# Fitting an antibody to the strands and loops of pullulanase

A phenylalanine in a leucine-rich loop is the landmark of this site on pullulanase, a starch-debranching enzyme from Bacillales. The site also takes in strands with many charged side chains, and the binder is an antibody Fv. All structures here are computed, as is every verdict on whether an edit strengthens, weakens or maintains binding.

Target sequence: MEITGHSVEYLEDPFGLLKGERFEFLLDISVDEEDELYSELGTGLRIILSVEDGQQKIVQYNFFEKESGKVLDFELEEDEEEMVLQYCKNNADA

Starting design: VH: QVQLQQSGPRLVRPSQTLSLTCAISGDSISSSGFAGSWIRQSPSRGLEWLGRTYYESSWSNDYAVSVKSRITVNPDTSRNQFTLQLNSVTPEDTALYYCARDPTFRILGLVVYWGQGTLVTVSS VL: QSALTQPASVSGSPGQSITISCTGTSSNIGRDNTVSWYQQHPDKAPKVLLYDVTDRASGVSSRFSGSKSGNTASLTISGLQAEDQADYHCSSVASSNLAVFGGGTKLTVL

This is the structural model for those sequences.
């Protein structure tokens, strides 16, 4: 699984109820055609990243089919989660 | 300050449609990132999330699998409210029903503001 | 029944610490960091205490703390007070766009 691009959006907290800041990343995912994650319509990974006192964590994630928006019911492996987190940390300053 | 006020009948006959309304004050249903949820509570099942309506570029819904075939949640922007309709009810749908406001449609599974609750009894 | 398993009841004395468990699966609690905890007093709607496993909602005492390990989340209440007597509910995101709750735990302060 490789990350080939992204977009990021700052998430407003209009009620002031949540600590820190949150960002939504939409990651472009490249996988082999034999992979269960593969889609001809493109595979994305949505990440909700929280940032508090310089510490980042992935709060929520889901895979999705890019053209349709259909949510794909797959899970990140532990090593994939670490790689995704590092990618989001390196790109949170966008 | 955000407040949610519920209304609707407290007694519904089996096979009929349960309809509840949640009116919002101190916030606008047309606010960017709005999401409104319905949750019910019974002694046997505890709290049970039923579904939500939310706005991104258009109105969309997410429904719990257990009720997906019977549930509809609709916004009413002109009245600043959203509704629950649950079709073909049985006595197992007897519960205390809450409406709730999610902090944003992008954060699933967290609700912050709750209505007062409406006890709905399904009985002949 | 409930998707997440909580003990039906827990009790403690004022000043003690208690822990309430919430056990799910790799498809909900073990999947990501979406565990929330709600406090509910009799005849009241639930009130959010914790979210994102560890984060306290605004105005919530630091006596309330949360953690998880694997598929089990925990709420710990230190310095137990009489007003902590209530029902406590855990929740998590299950799969892509479903939220699930535990069955609730009644805390009695003796």
């Amino acid at each position: 699984m490789e990350i080939t691009g992204h977009s990021v959006e700052y998430l407003e907290d209009p009620f002031g109820l949540l600590k820190g800041e949150r960002f939504e990343f939409l990651l472009d995912i490249s996988v082999d055609e034999e992979d269960e994650l593969y889609s001809e319509l493109g595979t994305g990974l949505r990440i909700i990243l929280s940032v508090e006192d310089g510490q980042q964590k992935i709060v929520q994630y889901n895979f999705f089919e890019k053209e349709s928006g259909k949510v794909l019911d797959f899970e990140l492996e532990e090593d994939e989660e670490e790689m995704v987190l590092q990618y989001c940390k390196n790109n949170a300053d966008a | 300050q955000v407040q949610l006020q519920q209304s609707g009948p407290r007694l519904v006959r089996p096979s009929q449609t349960l309809s509840l309304t949640c009116a919002i004050s101190g916030d606008s249903i047309s606010s960017s990132g709005f999401a409104g949820s319905w949750i019910r509570q019974s002694p046997s099942r505890g709290l049970e999330w039923l579904g939500r309506t939310y706005y991104e570029s258009s109105w969309s819904n997410d429904y719990a699998v257990s009720v997906k075939s019977r549930i509809t949640v609709n916004p009413d922007t002109s009245r600043n409210q959203f509704t629950l309709q649950l079709n073909s009810v049985t006595p197992e749908d007897t519960a205390l029903y809450y409406c709730a406001r999610d902090p944003t449609f992008r954060i699933l599974g967290l609700v912050v503001y709750w209505g007062q609750g409406t006890l709905v009894t399904v009985s002949s | 029944q409930s998707a997440l398993t909580q003990p039906a009841s827990v009790s403690g004395s004022p000043g003690q610490s208690i822990t309430i468990s919430c056990t799910g699966t790799s498809s909900n609690i073990g999947r990501d960091n979406t565990v929330s905890w709600y406090q509910q007093h009799p005849d009241k709607a639930p009130k959010v205490l914790l979210y994102d496993v560890t984060d306290r909602a605004s105005g919530v005492s630091s006596r309330f703390s949360g953690s998880k390990s694997g598929n089990t989340a925990s709420l710990t209440i230190s310095g137990l007070q009489a007003e902590d007597q209530a029902d406590y509910h855990c929740s998590s995101v299950a799969s892509s766009n479903l939220a699930v709750f535990g069955g609730g735990t009644k805390l009695t302060v003796l």

Numbering runs sequentially along each chain, with no antibody scheme. Each design is built on the baseline, the best variant so far, and compared with it.

## 1. Light-chain T54N and S58R

In light-chain CDR-L2, T54 hydrogen-bonds to target K57, while S58 grazes target L17. Editing both is predicted to be harmless. N54 has no lasting contact, but R58 bonds to the backbone of target G16, so one hydrogen bond may offset the other. The baseline stays.

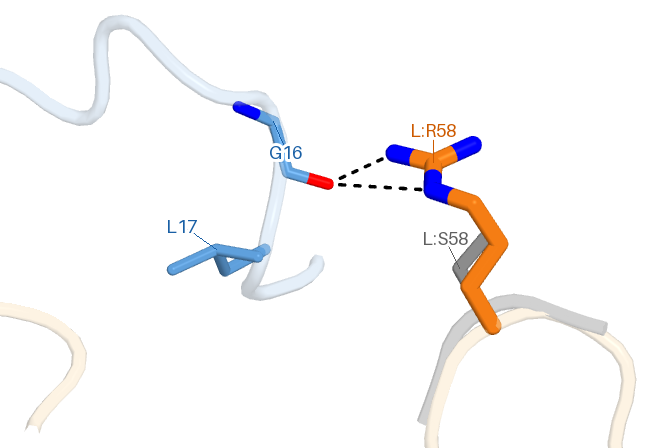
Light-chain S58R near target G16 and L17, with the old side chain gray, the new one orange and target residues blue. Here and below, any dashes link polar atoms that lie close in one sampled model; the text goes by what most predictions agree on, which may be fewer bonds.

## 2. Light-chain D32Y

D32 of light-chain CDR-L1 rests against target Q60 and Y61. With tyrosine here, predicted affinity decreases, and the edit is dropped. No reliable complex emerges, so crowding by the larger ring is only a guess.

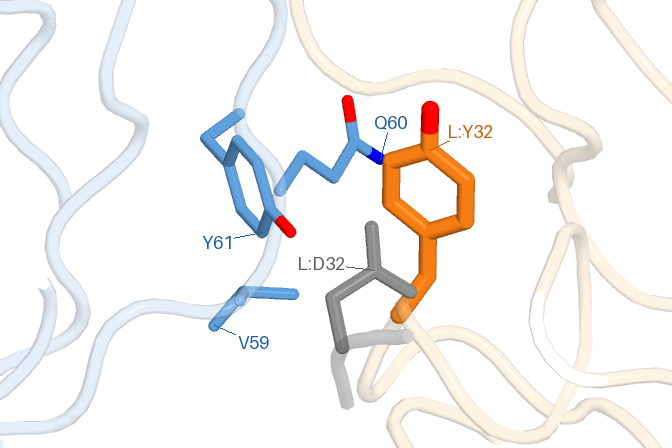
Light-chain D32Y beside target V59, Q60 and Y61.

## 3. Heavy-chain I107D and L108S

In heavy-chain CDR-H3, I107 brushes target L18, R22 and Q60, and the L108 backbone hydrogen-bonds to that glutamine. The pair is expected to hurt and is discarded. The binding geometry is uncertain, but the loop may need these hydrophobic side chains to hold its shape.

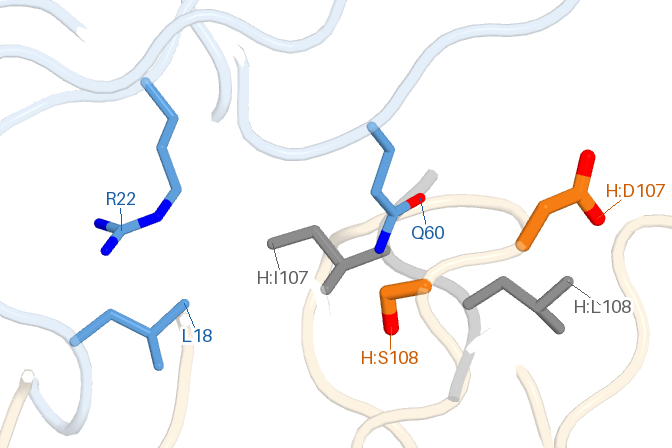
Heavy-chain I107D and L108S, overlaid on the baseline pose, with target L18, R22 and Q60.

## 4. Heavy-chain R106I and light-chain T34W

Heavy-chain R106 forms salt bridges with target E9 and E24 and lies against L11. Light-chain T34 contacts target V59 and Q60. These edits are expected to reduce affinity and are not kept. Lost charge pairing or the bulk of tryptophan could be responsible, but there is no dependable structure to consult.

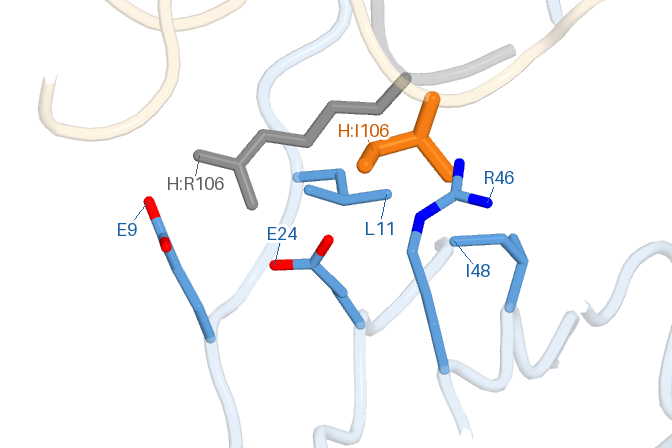
Heavy-chain R106I among target E9, L11, E24, R46 and I48.

## 5. Light-chain D55Y

Light-chain D55, in CDR-L2, pairs with target K57 but sits near the like-charged E52. Predicted affinity holds about level, so the baseline stands. The tyrosine hydrogen-bonds to target S50 and lies against E52 and K57, which, with less repulsion, plausibly repays the lost salt bridge.

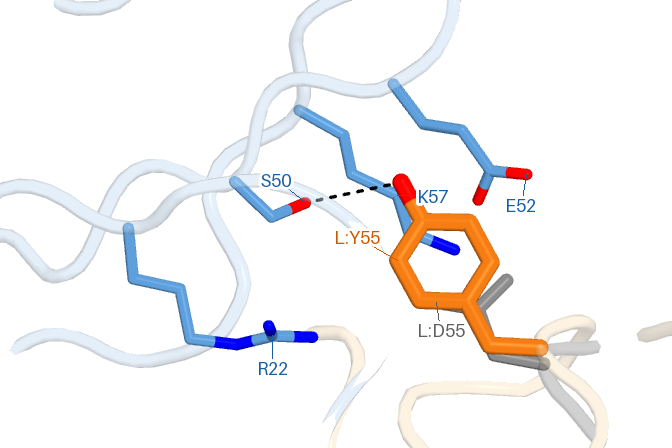
Light-chain D55Y with target R22, S50, E52 and K57.

## 6. Light-chain N28D and D32Y

Light-chain N28 has no stable target partner, while D32, in the same loop, meets target Q60 and Y61. Predicted affinity decreases sharply, and both edits are dropped. The loss exceeds that from D32Y alone, suggesting that N28D adds a cost, though the complex is too uncertain to show how.

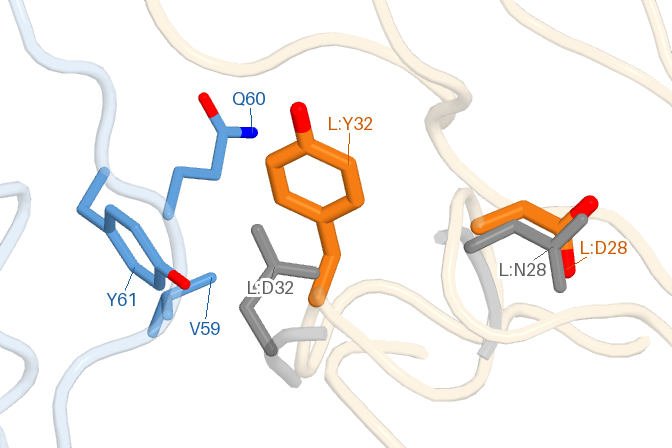
Light-chain N28D and D32Y with target V59, Q60 and Y61.

## 7. Light-chain N33D and T34S

Light-chain N33 hydrogen-bonds to the target backbone at I58 and V59, and T34 touches target V59 and Q60. The pair is expected to make little difference and is set aside. D33 loses the I58 bond but keeps the backbone-to-backbone link to V59, and S34 still meets Q60. Main-chain pairing probably makes this stretch forgiving.

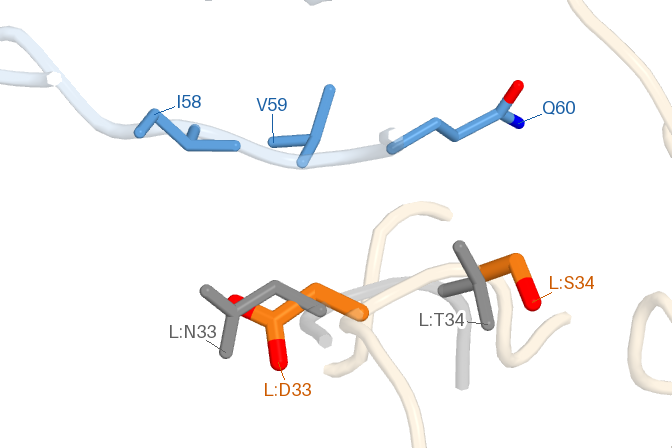
Light-chain N33D and T34S along target I58, V59 and Q60.

## 8. Heavy-chain R106H and light-chain V93H

Heavy-chain R106 bridges to target E9 and E24, while light-chain V93, in CDR-L3, only skims target Q60. The histidines are predicted to be harmless, and the baseline is unchanged. H93 makes no steady contact. H106 loses the salt bridges but stays against target L11 and E24, and its backbone bonds to target R46, which may compensate.

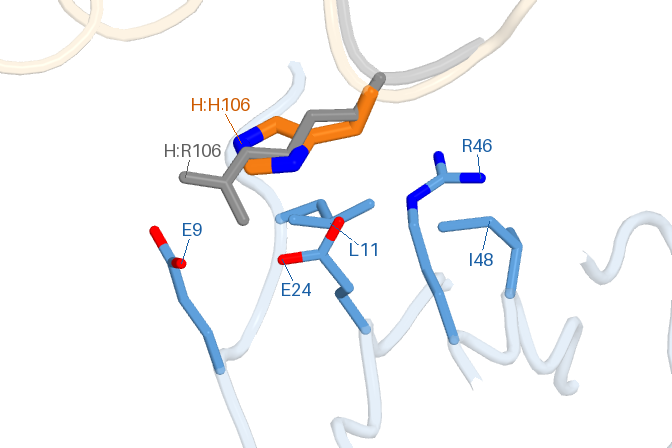
Heavy-chain R106H among target E9, L11, E24, R46 and I48.

## 9. Heavy-chain E56R and L108I

Heavy-chain E56, in CDR-H2, has no consistent target contact, and L108 bonds through its backbone to target Q60. Predicted affinity increases, making this the new baseline. R56 forms a salt bridge with target E24, I108 keeps the backbone bond, and light-chain N97 now engages target N62. Reversing a charge beside an acidic patch is the likelier explanation, but neither edit is tested alone.

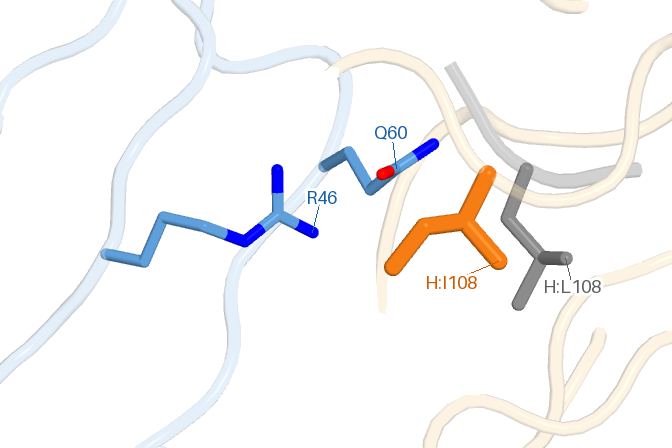
Heavy-chain L108I near target R46 and Q60.

## 10. Light-chain T34S

Light-chain T34 now leans only on target Q60. Removing its methyl group is expected to leave affinity much the same, so the baseline keeps threonine. Serine retains that contact and pairs backbones with target V59, but light-chain N33 loses its packing there, perhaps an even trade.

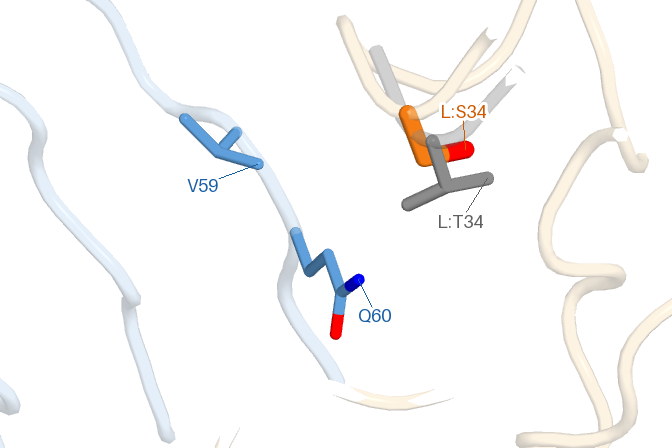
Light-chain T34S against target V59 and Q60.

## 11. Heavy-chain Y113L and light-chain R31F

Heavy-chain Y113 sits on target L17. Light-chain R31 lies against target Y61 and bonds to the F74 backbone. Predicted affinity hardly moves, and neither edit is retained. L113 shifts to target F15, while F31 meets target Y61 and E75, so new packing seems to replace what is lost.

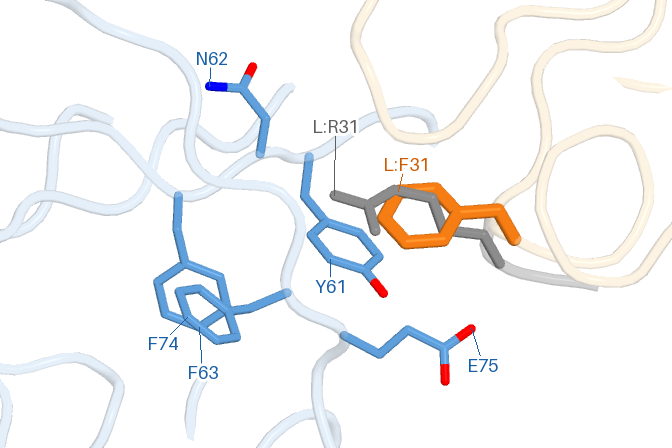
Light-chain R31F with target Y61, F74 and E75.

## 12. Light-chain D32Y

In this baseline, light-chain D32 fits against target V59, Q60 and Y61 and hydrogen-bonds to the Y61 backbone. The edit is predicted to be very harmful and is rejected. Tyrosine scarcely reaches those residues, and light-chain R31 and S95 lose their bonds to target F74 and D73, respectively. The ring probably cannot fit where aspartate does.

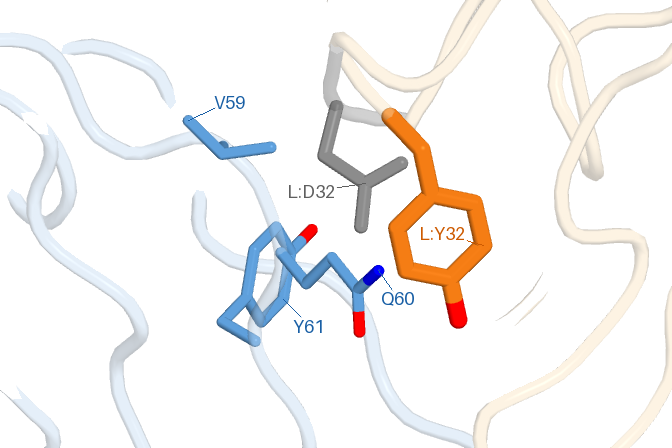
Light-chain D32Y alongside target V59, Q60 and Y61.

## 13. Heavy-chain D27W and V112I

Heavy-chain D27, in CDR-H1, lightly touches target F15, and V112, in CDR-H3, rests on target L17. Enlarging both is expected neither to help nor to hurt, leaving the baseline in place. W27 settles against F15 and I112 stays on L17, so extra bulk apparently adds little here.

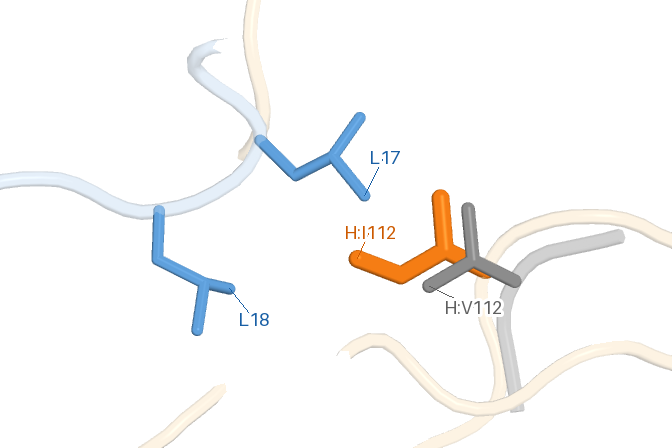
Heavy-chain V112I beside target L17 and L18.

## 14. Heavy-chain R101M and I108S

In heavy-chain CDR-H3, R101 grazes target F15, while I108 makes the backbone bond to target Q60. The pair is expected to reduce affinity greatly and is discarded. M101 packs against F15, but S108 loses the bond and nearly all contact. Together with design 3, this suggests that a large hydrophobic residue at 108 positions the backbone, although serine is never tested alone.

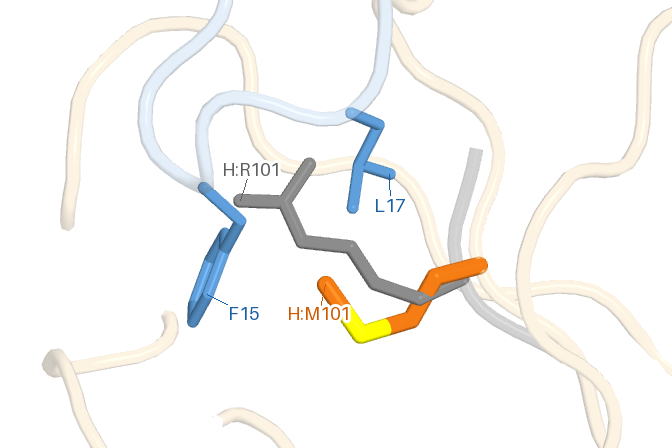
Heavy-chain R101M near target F15 and L17, with the old binder overlaid on the new pose.

## 15. Light-chain R31F and Y51L

Light-chain R31 contacts target Y61 and F74. Y51, in the light-chain framework, covers target L18 and hydrogen-bonds to the K19 backbone. Predicted affinity decreases steeply, so the baseline stands. No trustworthy pose results, but R31F is tolerated in design 11. Suspicion therefore falls on Y51L, which removes both ring and hydroxyl.

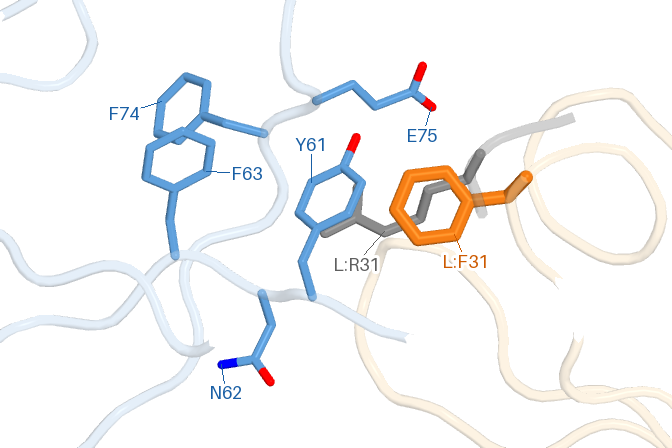
Light-chain R31F near target Y61, F74 and E75.

## 16. Heavy-chain Y113I and light-chain S95L

Heavy-chain Y113 touches target L17, and light-chain S95, in CDR-L3, hydrogen-bonds to target D73. The combination is predicted to be neutral and is not carried forward. I113 moves to target F15, and L95 simply packs against D73. Gains elsewhere, including heavy-chain L110 on target L18, may balance the lost polar contacts.

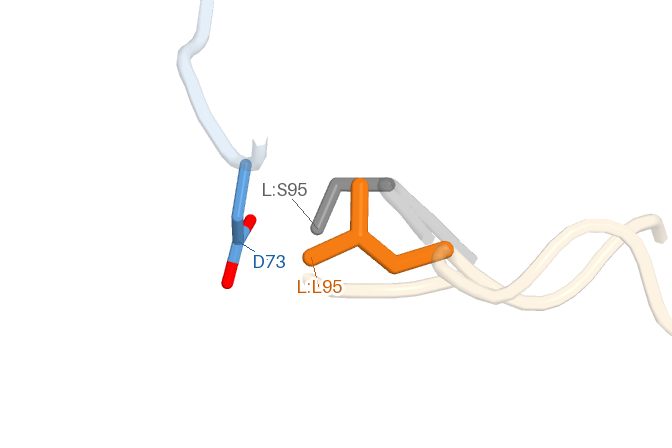
Light-chain S95L beside target D73.

## 17. Heavy-chain T104D and light-chain T34S

Heavy-chain T104, in CDR-H3, has no persistent target contact, and light-chain T34 rests on target Q60. These edits are expected to enhance affinity, and both enter the baseline. D104 meets target L11, and S34 pairs backbones with target V59. Heavy-chain R56 adds a salt bridge to target E9 as heavy-chain R106 loses its bridge to E24. Since T34S alone is neutral, T104D probably drives the gain, possibly by rearranging these arginines or by acting with the serine.

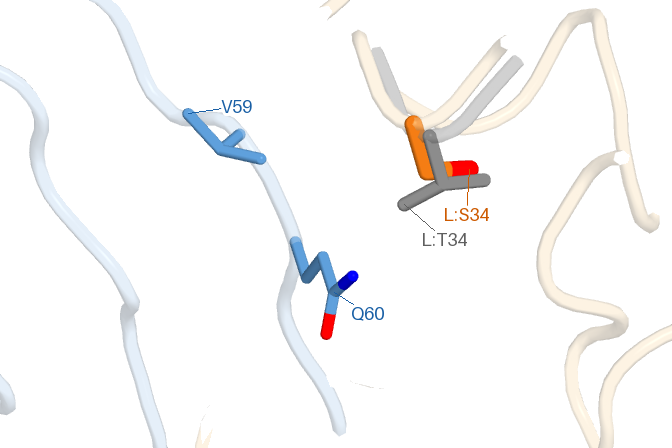
Light-chain T34S next to target V59 and Q60.

## 18. Heavy-chain P103A

Heavy-chain P103, in CDR-H3, presses on target L18. Alanine is predicted to be helpful and is kept. It only brushes L18, while light-chain D52 gains packing against target K57. These contacts do not readily explain the gain, though removing proline may let the loop relax.

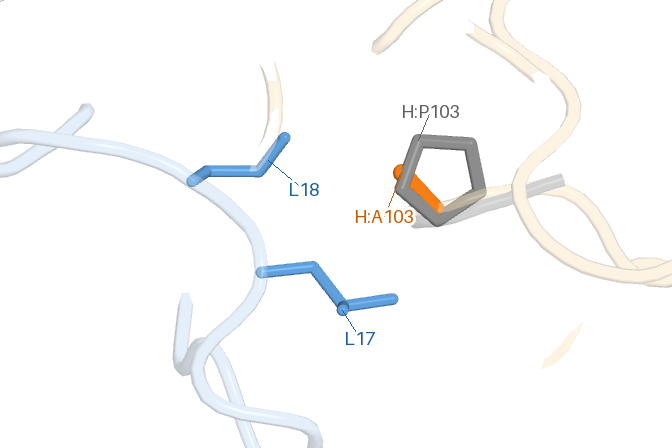
Heavy-chain P103A near target L17 and L18.

## What the target wants

Design 18 is the best overall, with predicted affinity far above the start. It carries heavy-chain E56R, P103A, T104D and L108I, plus light-chain T34S.

Final design: VH: QVQLQQSGPRLVRPSQTLSLTCAISGDSISSSGFAGSWIRQSPSRGLEWLGRTYYRSSWSNDYAVSVKSRITVNPDTSRNQFTLQLNSVTPEDTALYYCARDADFRIIGLVVYWGQGTLVTVSS VL: QSALTQPASVSGSPGQSITISCTGTSSNIGRDNSVSWYQQHPDKAPKVLLYDVTDRASGVSSRFSGSKSGNTASLTISGLQAEDQADYHCSSVASSNLAVFGGGTKLTVL

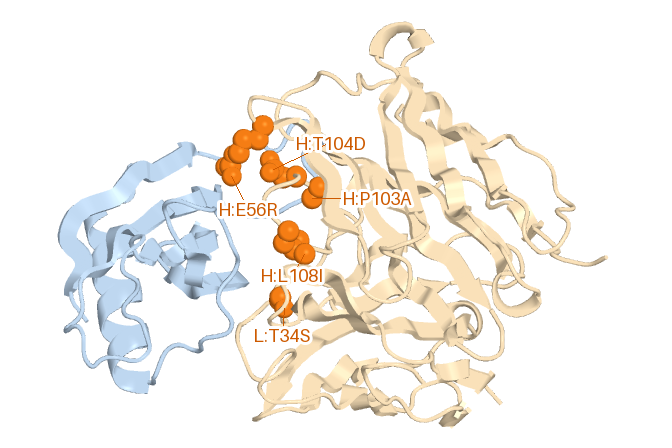
The final complex, with the target pale blue, the binder pale orange and side chains that differ from the start as orange spheres.

The predictions favor positive charge facing target E9 and E24, supplied by arginines at heavy-chain 56 and 106, though histidine is tolerated at 106. In heavy-chain CDR-H3, they prefer alanine at 103, aspartate at 104 and hydrophobic residues at 107 and 108, where the loop meets target L11 and Q60.

Along the target strand from V59 to Y61, they favor compact polar residues at light-chain 32 to 34, with backbone pairing to V59. Against target L18 and K19, tyrosine appears to suit light-chain 51. Heavy-chain 27, 112 and 113 and light-chain 54, 55, 58 and 95 look more permissive.

The clearest thing to avoid is tyrosine at light-chain 32. On the weaker evidence of paired edits, the predictions also disfavor polar residues at heavy-chain 107 and 108, light-chain Y51L, and heavy-chain R106I combined with light-chain T34W.